# Mutating an antibody against a ribonuclease P protein

The target is the ribonuclease P protein component from Microthrixaceae: MPSSQGSRPPVGLTWRLTGRQAFHSLRRAGRKGHSGPVTVISAPSSAARPRVAFALSRKVGTAVTRNLIRRRLRALMSEAEQQGRLPINDYLIVGAPAITTLSYPQLRDHLSAAVRSANRPRSGVAR

The starting antibody Fv, numbered sequentially along each chain: VH: QVQLKESGPGLVAPSQSLSITCTVSGFSLTSYGVHWVRQPPGKGLEWLGVIYRSGYTYYNSALMSRLSINRDNSKSQVFLKLNSLQTDDTAIYYCARTDFNGFLGFDYWGQGTLVTVSA VL: DIQMTQSPASLSASVGETVTITCRASENIYDYLAWYQHKQGKSPQLLVYNADDLAEGVPSRFSGSGSGTQFSLKINSLQPEDFGSYYCQHPNLKSSTFGGGTKLEIK

This is the structural model for those sequences.
Amino acid sequence: MPSSQGSRPPVGLTWRLTGRQAFHSLRRAGRKGHSGPVTVISAPSSAARPRVAFALSRKVGTAVTRNLIRRRLRALMSEAEQQGRLPINDYLIVGAPAITTLSYPQLRDHLSAAVRSANRPRSGVAR
Amino acid sequence: QVQLKESGPGLVAPSQSLSITCTVSGFSLTSYGVHWVRQPPGKGLEWLGVIYRSGYTYYNSALMSRLSINRDNSKSQVFLKLNSLQTDDTAIYYCARTDFNGFLGFDYWGQGTLVTVSA
Amino acid sequence: DIQMTQSPASLSASVGETVTITCRASENIYDYLAWYQHKQGKSPQLLVYNADDLAEGVPSRFSGSGSGTQFSLKINSLQPEDFGSYYCQHPNLKSSTFGGGTKLEIK
């Protein structure tokens, strides 16, 4: 039967990428986009909303620093979803150490560019 | 071959409901989203709504109280319903596919079906 | 909602001329913009996506440019088959918005 969702998703990113199979599929079949210290891996999903995971190595900083960066990235992904700018896929967001030097607007711009690049169709495949 | 084709009633009276069926081939509704767009006579293109591969729908806010989009994946059909018709709902109605990720615009369109709302 | 303002509403040009159609978004949409050609009696045809990527089969005399809030479609060496209407579109996943259109008439 048909399904319908109104125009009001919950505030914040409500779906975590969980499960070994979903994470494995993302790493194996995902497409990469890159901008500055931000890498996004995106893969098709049957989920109802975007699911996001983060990979920030200890080289990025302390646990406190990594949690701050993760919180900023999560907020930006939620913002993109709320604005209708985030395709419904599974995402892994990888941060290189230089990510700590970015202002919030710079992080937004790099994340947006990496997401766009990761979701760009390959020549001859999309069409 | 990717194809979409609209089938509608042609002429409908005001206050009644419009139902249009988009039949697709060459792709699965579980993999691609389908949009609805209309063009009233002498006017531009107006986006009506979408059903994505997830089954989620979104609608043009000006029409959402009267509009619903449903599908039957096994029959490869998407349905548009518009209630409480007015004469300014006269338009050519199109269904169109977006790319796999749902983001690049509408790459395949149906030929369109004219619906006239007149007493 | 994002508003797309397209100009001019109509224009006339001779075969061989170069024309430019513009589209302005009410807020930053990065490069998420598509262009369509729509001829009377036919279905719309995607010309450009991502602001500057040409769709398959579209002649190279068409090109898109811009980012942020200002976008352009350029048609070099205009041909008789290019007459018709042109629309910009922001392909937002929750609410897609078309510009008002530009009618291109060939002298």

Every complex described here is a model, and every binding outcome is a prediction drawn from such models rather than a measurement.

## 1. Light I29V

Light Ile29, in CDR-L1, only grazes the target's Arg85. What happens when it is shortened to valine?

Predicted binding is essentially unchanged, so the starting design remains the parent. Val29 makes no lasting contact with the target, while light Asn50 comes to rest against target Arg120. The lost carbon was probably contributing little.

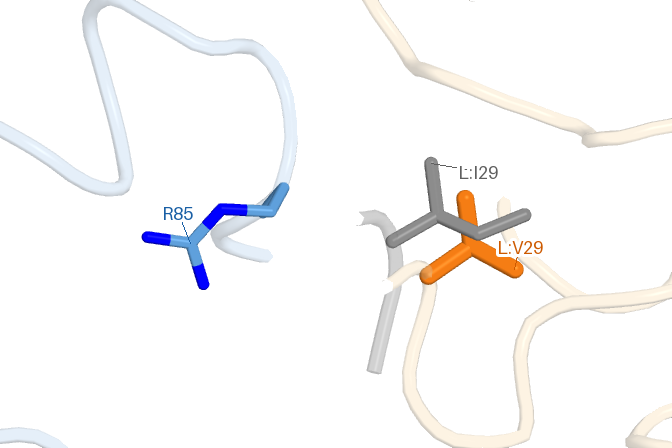
Light I29V near target Arg85, with the old side chain in gray, the new one in orange and the target in blue. These views use one predicted model apiece and draw its polar contacts as dashes; the description keeps to bonds found in a majority of the models.

## 2. Heavy G102R/L104V

In CDR-H3, heavy Gly102 has no regular target contact and heavy Leu104 lies against target Pro121. How does the loop respond to a long side chain at one position and a shorter one at the other?

The modelled interaction gets stronger, and this mutant becomes the parent. Arg102 and Val104 both touch Pro121, although Arg102 also approaches the like charge of target Arg31. Heavy Tyr52 and Arg53 now lean on target Ile88, and heavy Phe100 forms a backbone hydrogen bond with it. A better-seated loop may explain the gain, but neither mutation can be credited alone.

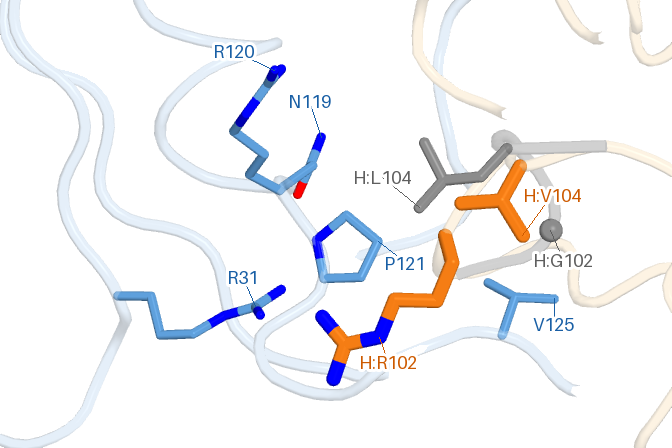
Heavy G102R/L104V with target Arg31, Asn119, Arg120, Pro121 and Val125.

## 3. Heavy F100W/D107Q

Heavy Phe100 holds target Ile88 through packing and that backbone hydrogen bond, while heavy Asp107 stays clear of the target. What do a larger ring and the loss of a charge do to CDR-H3?

The predicted effect is strongly negative. The mutant cannot be placed reliably on the target, so there are no new contacts to read. Tryptophan may crowd Ile88, or Asp107 may help shape the loop; the pair does not separate these possibilities.

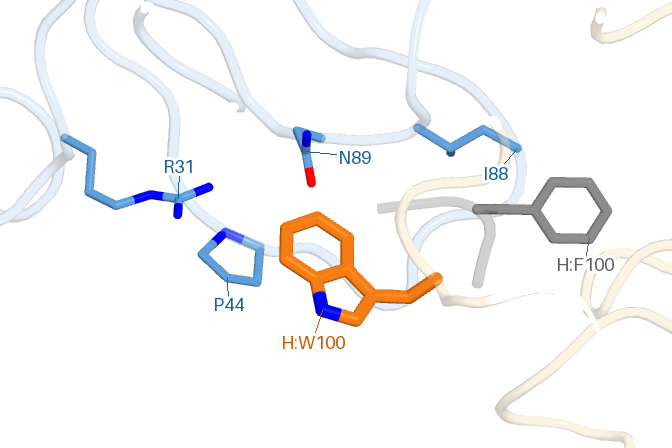
Heavy F100W laid onto the parent's pose, with target Arg31, Pro44, Ile88 and Asn89.

## 4. Heavy Y52W

Heavy Tyr52, in CDR-H2, also rests on target Ile88. How does tryptophan compare here?

This mutant is a poorer predicted binder. Trp52 loses touch with the target, heavy Arg53 stops packing against Ile88, and the Phe100 backbone bond disappears. Light Leu93 reaches Ile88 and light Asn92 bonds to the backbone of target Gly84, apparently without compensating. The larger ring probably disturbs the fit around Ile88.

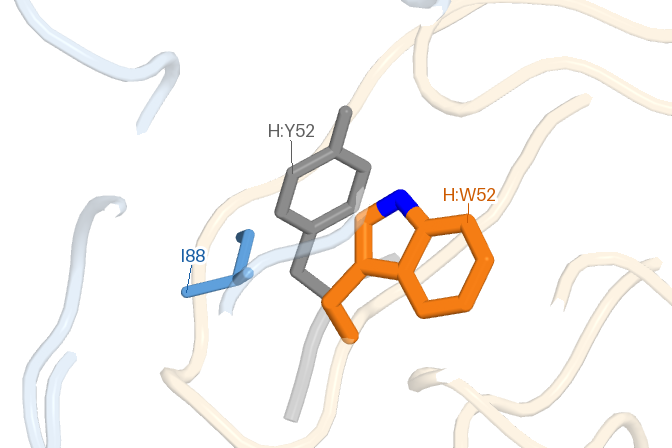
Heavy Y52W beside target Ile88.

## 5. Light P91V

Light Pro91, in CDR-L3, has no persistent contact with the target. Does it matter whether this residue is proline or valine?

The mutation is predicted to strengthen binding and is carried forward. Val91 does not engage the target either. Instead, light Tyr30 and Tyr32 gain contact with target Arg85, and heavy Tyr58 with target Arg8. Heavy Arg102 is no longer close to target Arg31, and Tyr30 leaves target Ser112. The effect seems indirect: removing proline's backbone constraint may let neighboring loops settle differently.

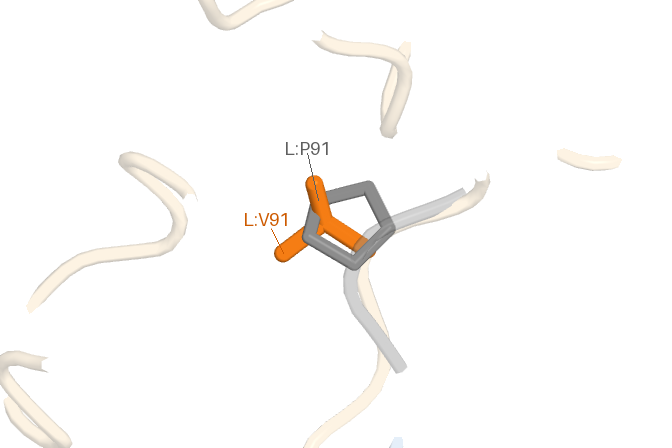
Light P91V, with no target residue close enough to be drawn.

## 6. Light D31N/D52I

Light Asp31 forms salt bridges with target Arg116 and Arg120, and light Asp52, in CDR-L2, forms one with Arg120. What follows when both become neutral?

Predicted binding is reduced. Asn31 still touches and hydrogen-bonds to Arg116, but Ile52 contacts nothing consistently. The heavy chain's contacts change too, gaining at target Pro87 and Val125 while Arg53 loses backbone bonds to target Ala47 and Ile88. Less negative charge facing the arginines is a plausible cause, though each mutation's share is unknown.

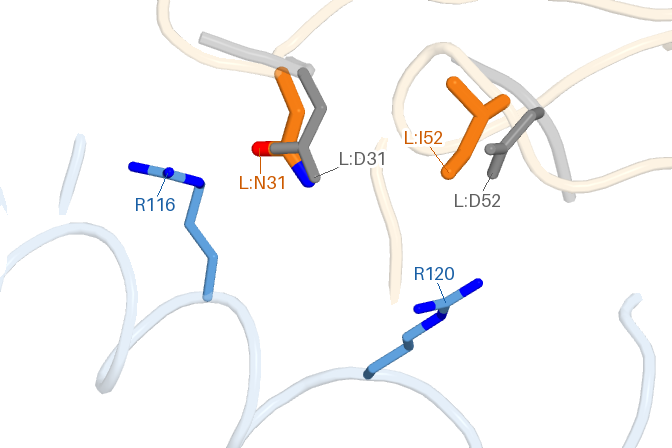
Light D31N/D52I with target Arg116 and Arg120.

## 7. Light Y49W/D53W

Light Tyr49, a framework residue, lies against target Pro121 and Val125, and light Asp53, in CDR-L2, pairs with target Arg120. How do two tryptophans fare along this loop?

The modelled interaction gets much weaker. Trp49 keeps the tyrosine's partners, and Trp53 trades the salt bridge for packing against Arg120 and Pro121. The whole pose shifts, costing heavy Tyr52 and Phe100 contacts with target Ile88 and heavy Asn101 its bond to target Ser45. Added bulk and lost charge may both contribute.

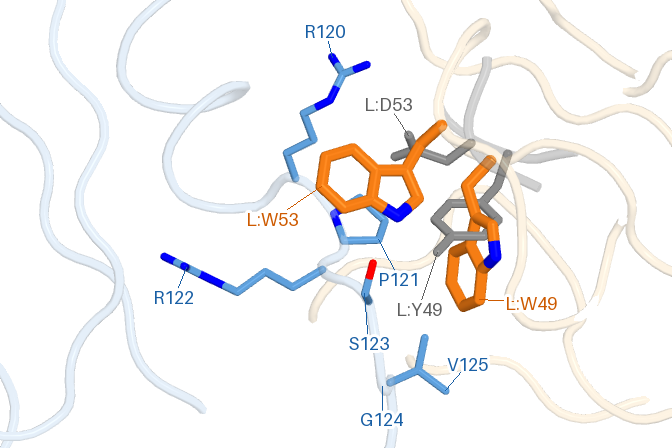
Light Y49W/D53W beside the target stretch from Arg120 to Val125.

## 8. Heavy R53Y

Heavy Arg53, in CDR-H2, hydrogen-bonds to the backbone of target Ser45, Ala47 and Ile88, and brushes Ser46 and Ile88. What does tyrosine make of this site?

It is predicted to weaken binding sharply, and no trustworthy complex emerges. Arginine's flexible chain and guanidinium group can donate hydrogen bonds to several backbone carbonyls at once. A rigid ring with one hydroxyl presumably cannot tie these target loops together in the same way.

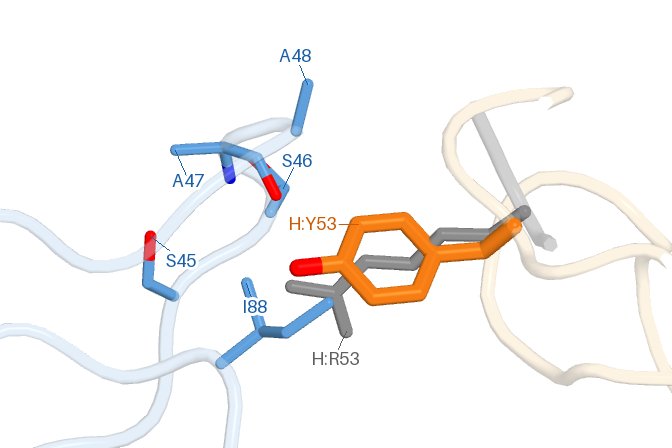
Heavy R53Y laid onto the parent's pose, with target Ser45, Ser46, Ala47, Ala48 and Ile88.

## 9. Heavy Y59F/light L93Y

Heavy Tyr59, in CDR-H2, touches target Gln5. Light Leu93, in CDR-L3, bonds backbone to backbone with target Gly84 and nestles against Gly84 and Pro87. What comes of removing a hydroxyl from one and giving the other a ring?

The result is a far poorer predicted binder. Yet Phe59 still touches Gln5, and Tyr93 keeps its hold on Gly84 while exchanging Pro87 for Ile88. Heavy Phe103 loses target Arg85, but these modest changes do not explain so large a drop.

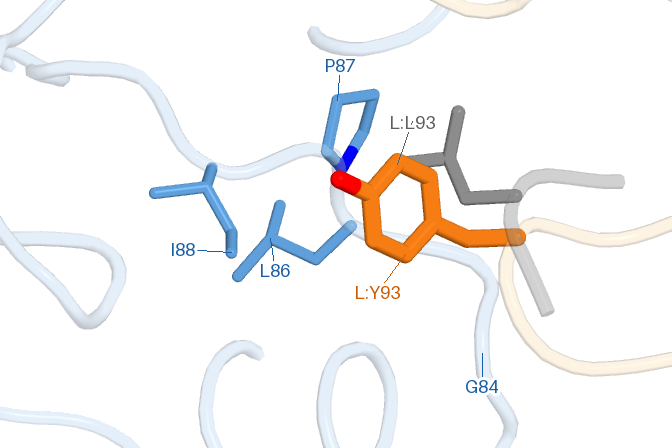
Light L93Y with target Gly84, Leu86, Pro87 and Ile88.

## 10. Light D31P/E56W

Light Asp31 pairs with target Arg116 and Arg120, while light Glu56, in CDR-L2, shares a backbone hydrogen bond with target Val125. How does the interface take proline and tryptophan in their places?

The predicted effect is negative. Trp56 preserves the backbone bond, but Pro31 merely rests against Arg116. Light Tyr30 and Tyr32 stop packing against that arginine, although light Asp52 picks up a salt bridge to it. A disturbed CDR-L1 is a reasonable suspect, without clearing Trp56.

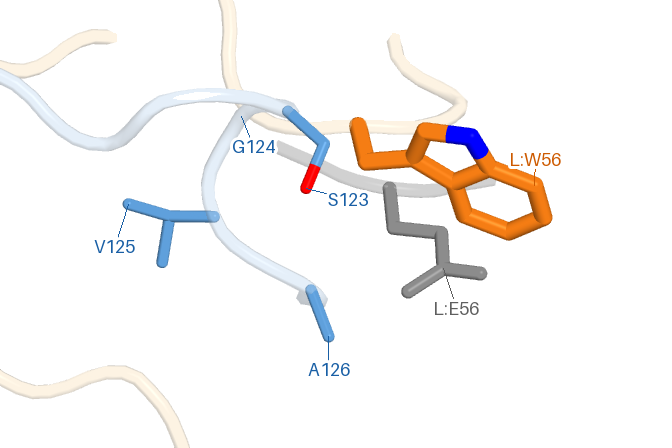
Light E56W with target Ser123, Gly124, Val125 and Ala126.

## 11. Heavy N101D/light D31R

Heavy Asn101, in CDR-H3, touches target Pro44 and hydrogen-bonds to Asn89 and the backbone of Ser45 and Ile88. Light Asp31 again starts out paired with target Arg116 and Arg120. What happens when one gains a charge and the other has its charge reversed?

Predicted binding is greatly reduced, and the complex cannot be modelled with confidence. Aspartate lacks asparagine's side-chain donor for backbone carbonyls, and an arginine at light 31 would face other arginines. Either could be responsible.

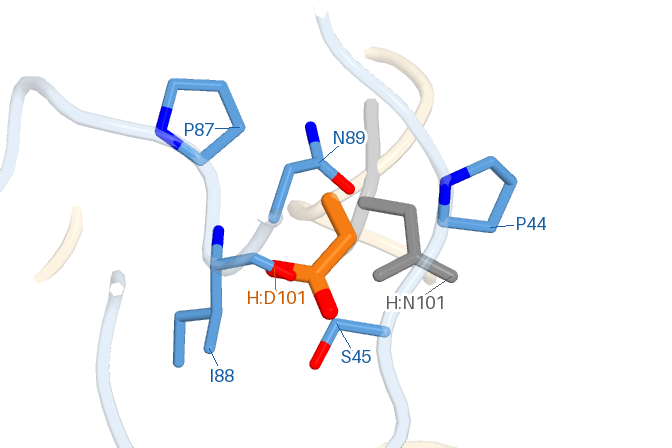
Heavy N101D laid onto the parent's pose, with target Pro44, Ser45, Pro87, Ile88 and Asn89.

## 12. Heavy F103Y

Heavy Phe103, in CDR-H3, sits against target Arg85 and Pro87. What difference does a hydroxyl make?

The modelled interaction gets weaker. Tyr103 lies against target Pro121 and Val125 instead, and heavy Phe100 and Asn101 take up Pro87. CDR-H2 gains a contact at target Gly6 but loses others at Ala47, Ala48 and Ile88. The original site probably suits a nonpolar ring edge with no hydroxyl to accommodate.

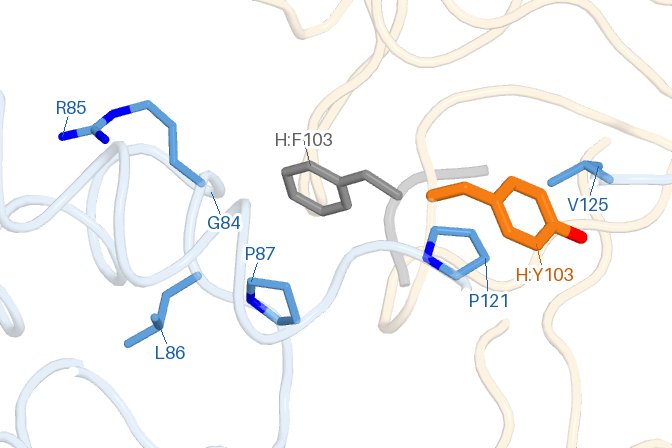
Heavy F103Y with target Gly84 through Pro87, Pro121 and Val125.

## 13. Light I29Y/D52A

Light Ile29 makes no sustained target contact in this parent, while light Asp52 pairs with target Arg120. What is the balance of enlarging the first and trimming the second?

Together they are predicted to weaken binding. Tyr29 reaches target Arg85 and Arg108, and light Tyr30 and Asp31 add packing at target Ser112 and Arg116, but Ala52 offers Arg120 nothing. The missing charge may outweigh these gains, or the ring may strain CDR-L1.

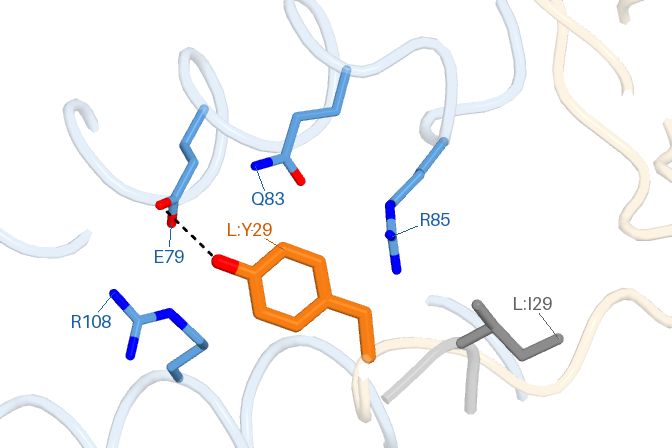
Light I29Y with target Glu79, Gln83, Arg85 and Arg108, the parent laid onto the mutant's pose.

## 14. Light I29T

Light Ile29 still has no regular partner on the target. How does a small, polar threonine do?

This mutant is a better predicted binder and becomes the parent. Thr29 also stays off the target, but heavy Phe103 extends its contact to target Gly84 and Leu86, and light Tyr30 packs against target Ser112 instead of Arg116. Light Asp31 and Asp52 lose their salt bridges to Arg120, so those links appear dispensable. Since similarly sized valine made no difference in the starting design, the hydroxyl or the intervening mutations may matter; the contacts do not say which.

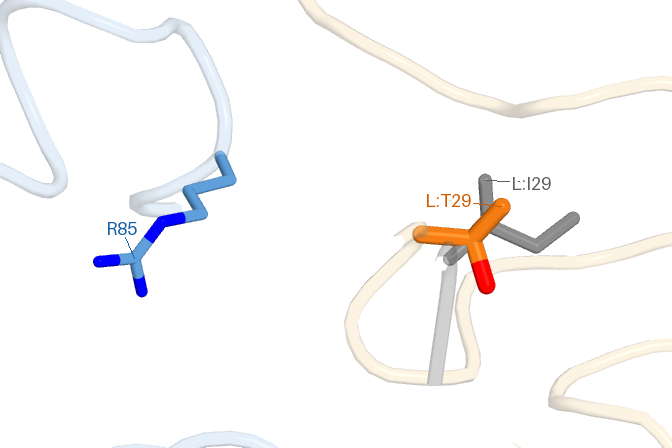
Light I29T near target Arg85.

## 15. Heavy Y56D

Heavy Tyr56, in CDR-H2, lies along target Ser7, Arg8 and Pro9. What does swapping its ring for a short acid do?

Predicted binding is about the same, and the parent is kept. Asp56 settles on no target residue, not even Arg8. This segment near the target's N-terminus may be flexible enough that covering it earns little.

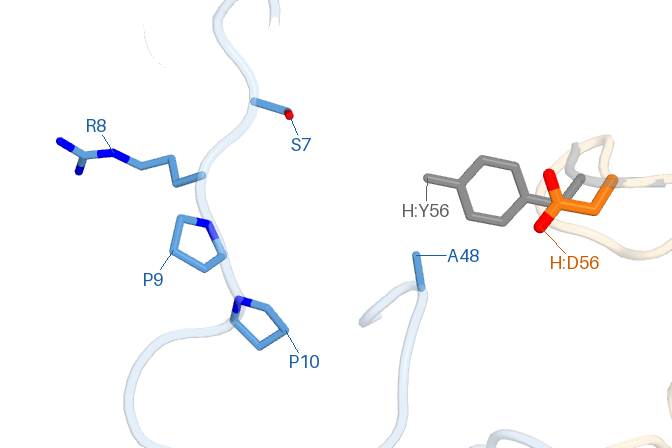
Heavy Y56D with target Ser7, Arg8, Pro9, Pro10 and Ala48.

## 16. Light L93K

Light Leu93 now touches target Gly84 and Ile88 and retains its backbone bond with Gly84. How does lysine compare?

The predicted effect is neutral, so Leu93 stays. Lys93 keeps both interactions with Gly84 but gives up Ile88, and heavy Tyr56 leaves the target's N-terminal segment. The backbone bond may matter more than leucine's packing. It cannot be the whole story, however, because it also survived in the much weaker predicted binder carrying Tyr93.

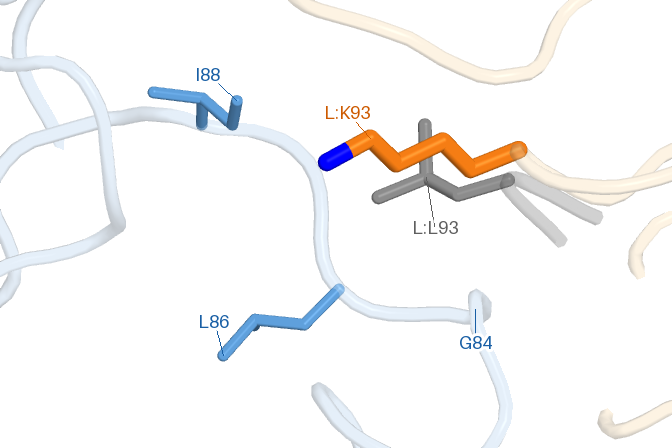
Light L93K with target Gly84, Leu86 and Ile88.

## 17. Heavy Y56W/light Y30N

Heavy Tyr56 covers target Ser7, Arg8 and Pro9. Light Tyr30, in CDR-L1, spans target Arg85, Arg108 and Ser112, and its backbone bonds to Arg116. What results from enlarging one ring and removing the other?

Predicted binding is reduced. Trp56 adds target Ala48 and Arg49 to its contacts. Asn30 hydrogen-bonds to Ser112 and keeps the Arg116 bond but loses the packing, while light Asn28 gains a backbone bond to Arg85. Because position 56 tolerated aspartate, losing Tyr30 seems the likelier cause, though tryptophan's bulk could also contribute.

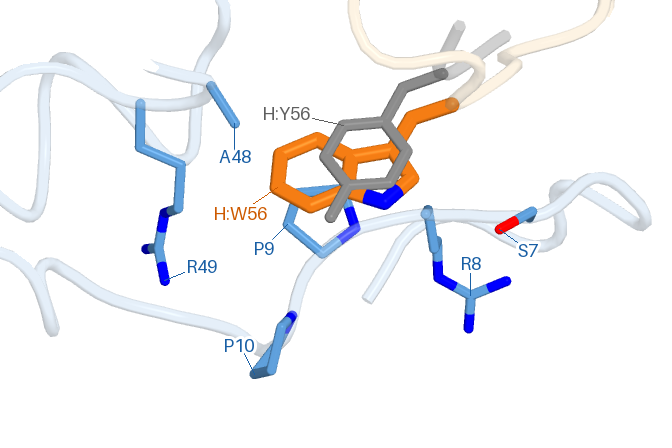
Heavy Y56W with target Ser7 through Pro10, Ala48 and Arg49.

## The final design and what the target asks for

The best design is mutant 14, which carries heavy G102R/L104V and light I29T/P91V. It is a far better predicted binder than the start, with a confidently modelled interface.

Its sequence is: VH: QVQLKESGPGLVAPSQSLSITCTVSGFSLTSYGVHWVRQPPGKGLEWLGVIYRSGYTYYNSALMSRLSINRDNSKSQVFLKLNSLQTDDTAIYYCARTDFNRFVGFDYWGQGTLVTVSA VL: DIQMTQSPASLSASVGETVTITCRASENTYDYLAWYQHKQGKSPQLLVYNADDLAEGVPSRFSGSGSGTQFSLKINSLQPEDFGSYYCQHVNLKSSTFGGGTKLEIK

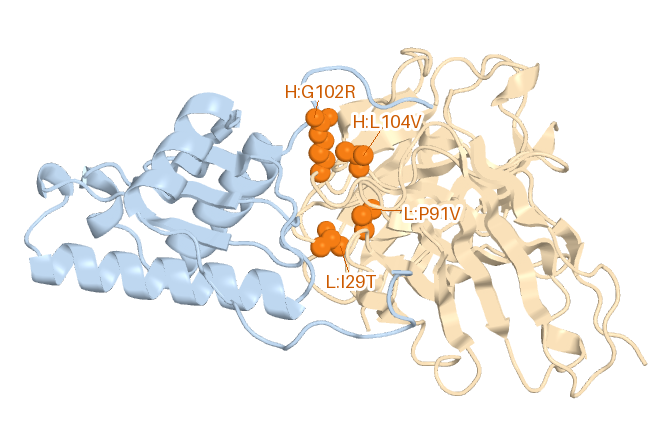
The final complex, with the target in pale blue, the binder in pale orange and the side chains that differ from the start as orange spheres.

The predictions favor a close fit around the target loop from Gly84 to Asn89. Heavy Tyr52 and Phe100 supply aromatic packing at Ile88, heavy Phe103 lays a nonpolar ring along Gly84 to Pro87, and heavy Arg53 and Asn101 donate hydrogen bonds to exposed backbone. Light residues 92 to 94 hold the adjoining turn, largely through bonds to its backbone.

Beside this, they favor a ring at light 30 against target Arg85, Arg108 and Ser112, with acids at light 31 and 53 facing Arg116 and Arg120, although these positions were only changed in pairs. Heavy Arg102 and Val104, with light Tyr49, cover target Pro121. Behind the contact surface, light Thr29 and Val91 appear to help indirectly, whereas heavy 56 and light 93 tolerate some change.

The models argue against enlarging the rings around the target's central loop, replacing heavy Arg53 with tyrosine, or stripping negative charge from the light-chain loops that face the arginines. Extra contacts alone do not ensure better predicted binding; the favored designs keep the hold on Ile88 and its neighbors.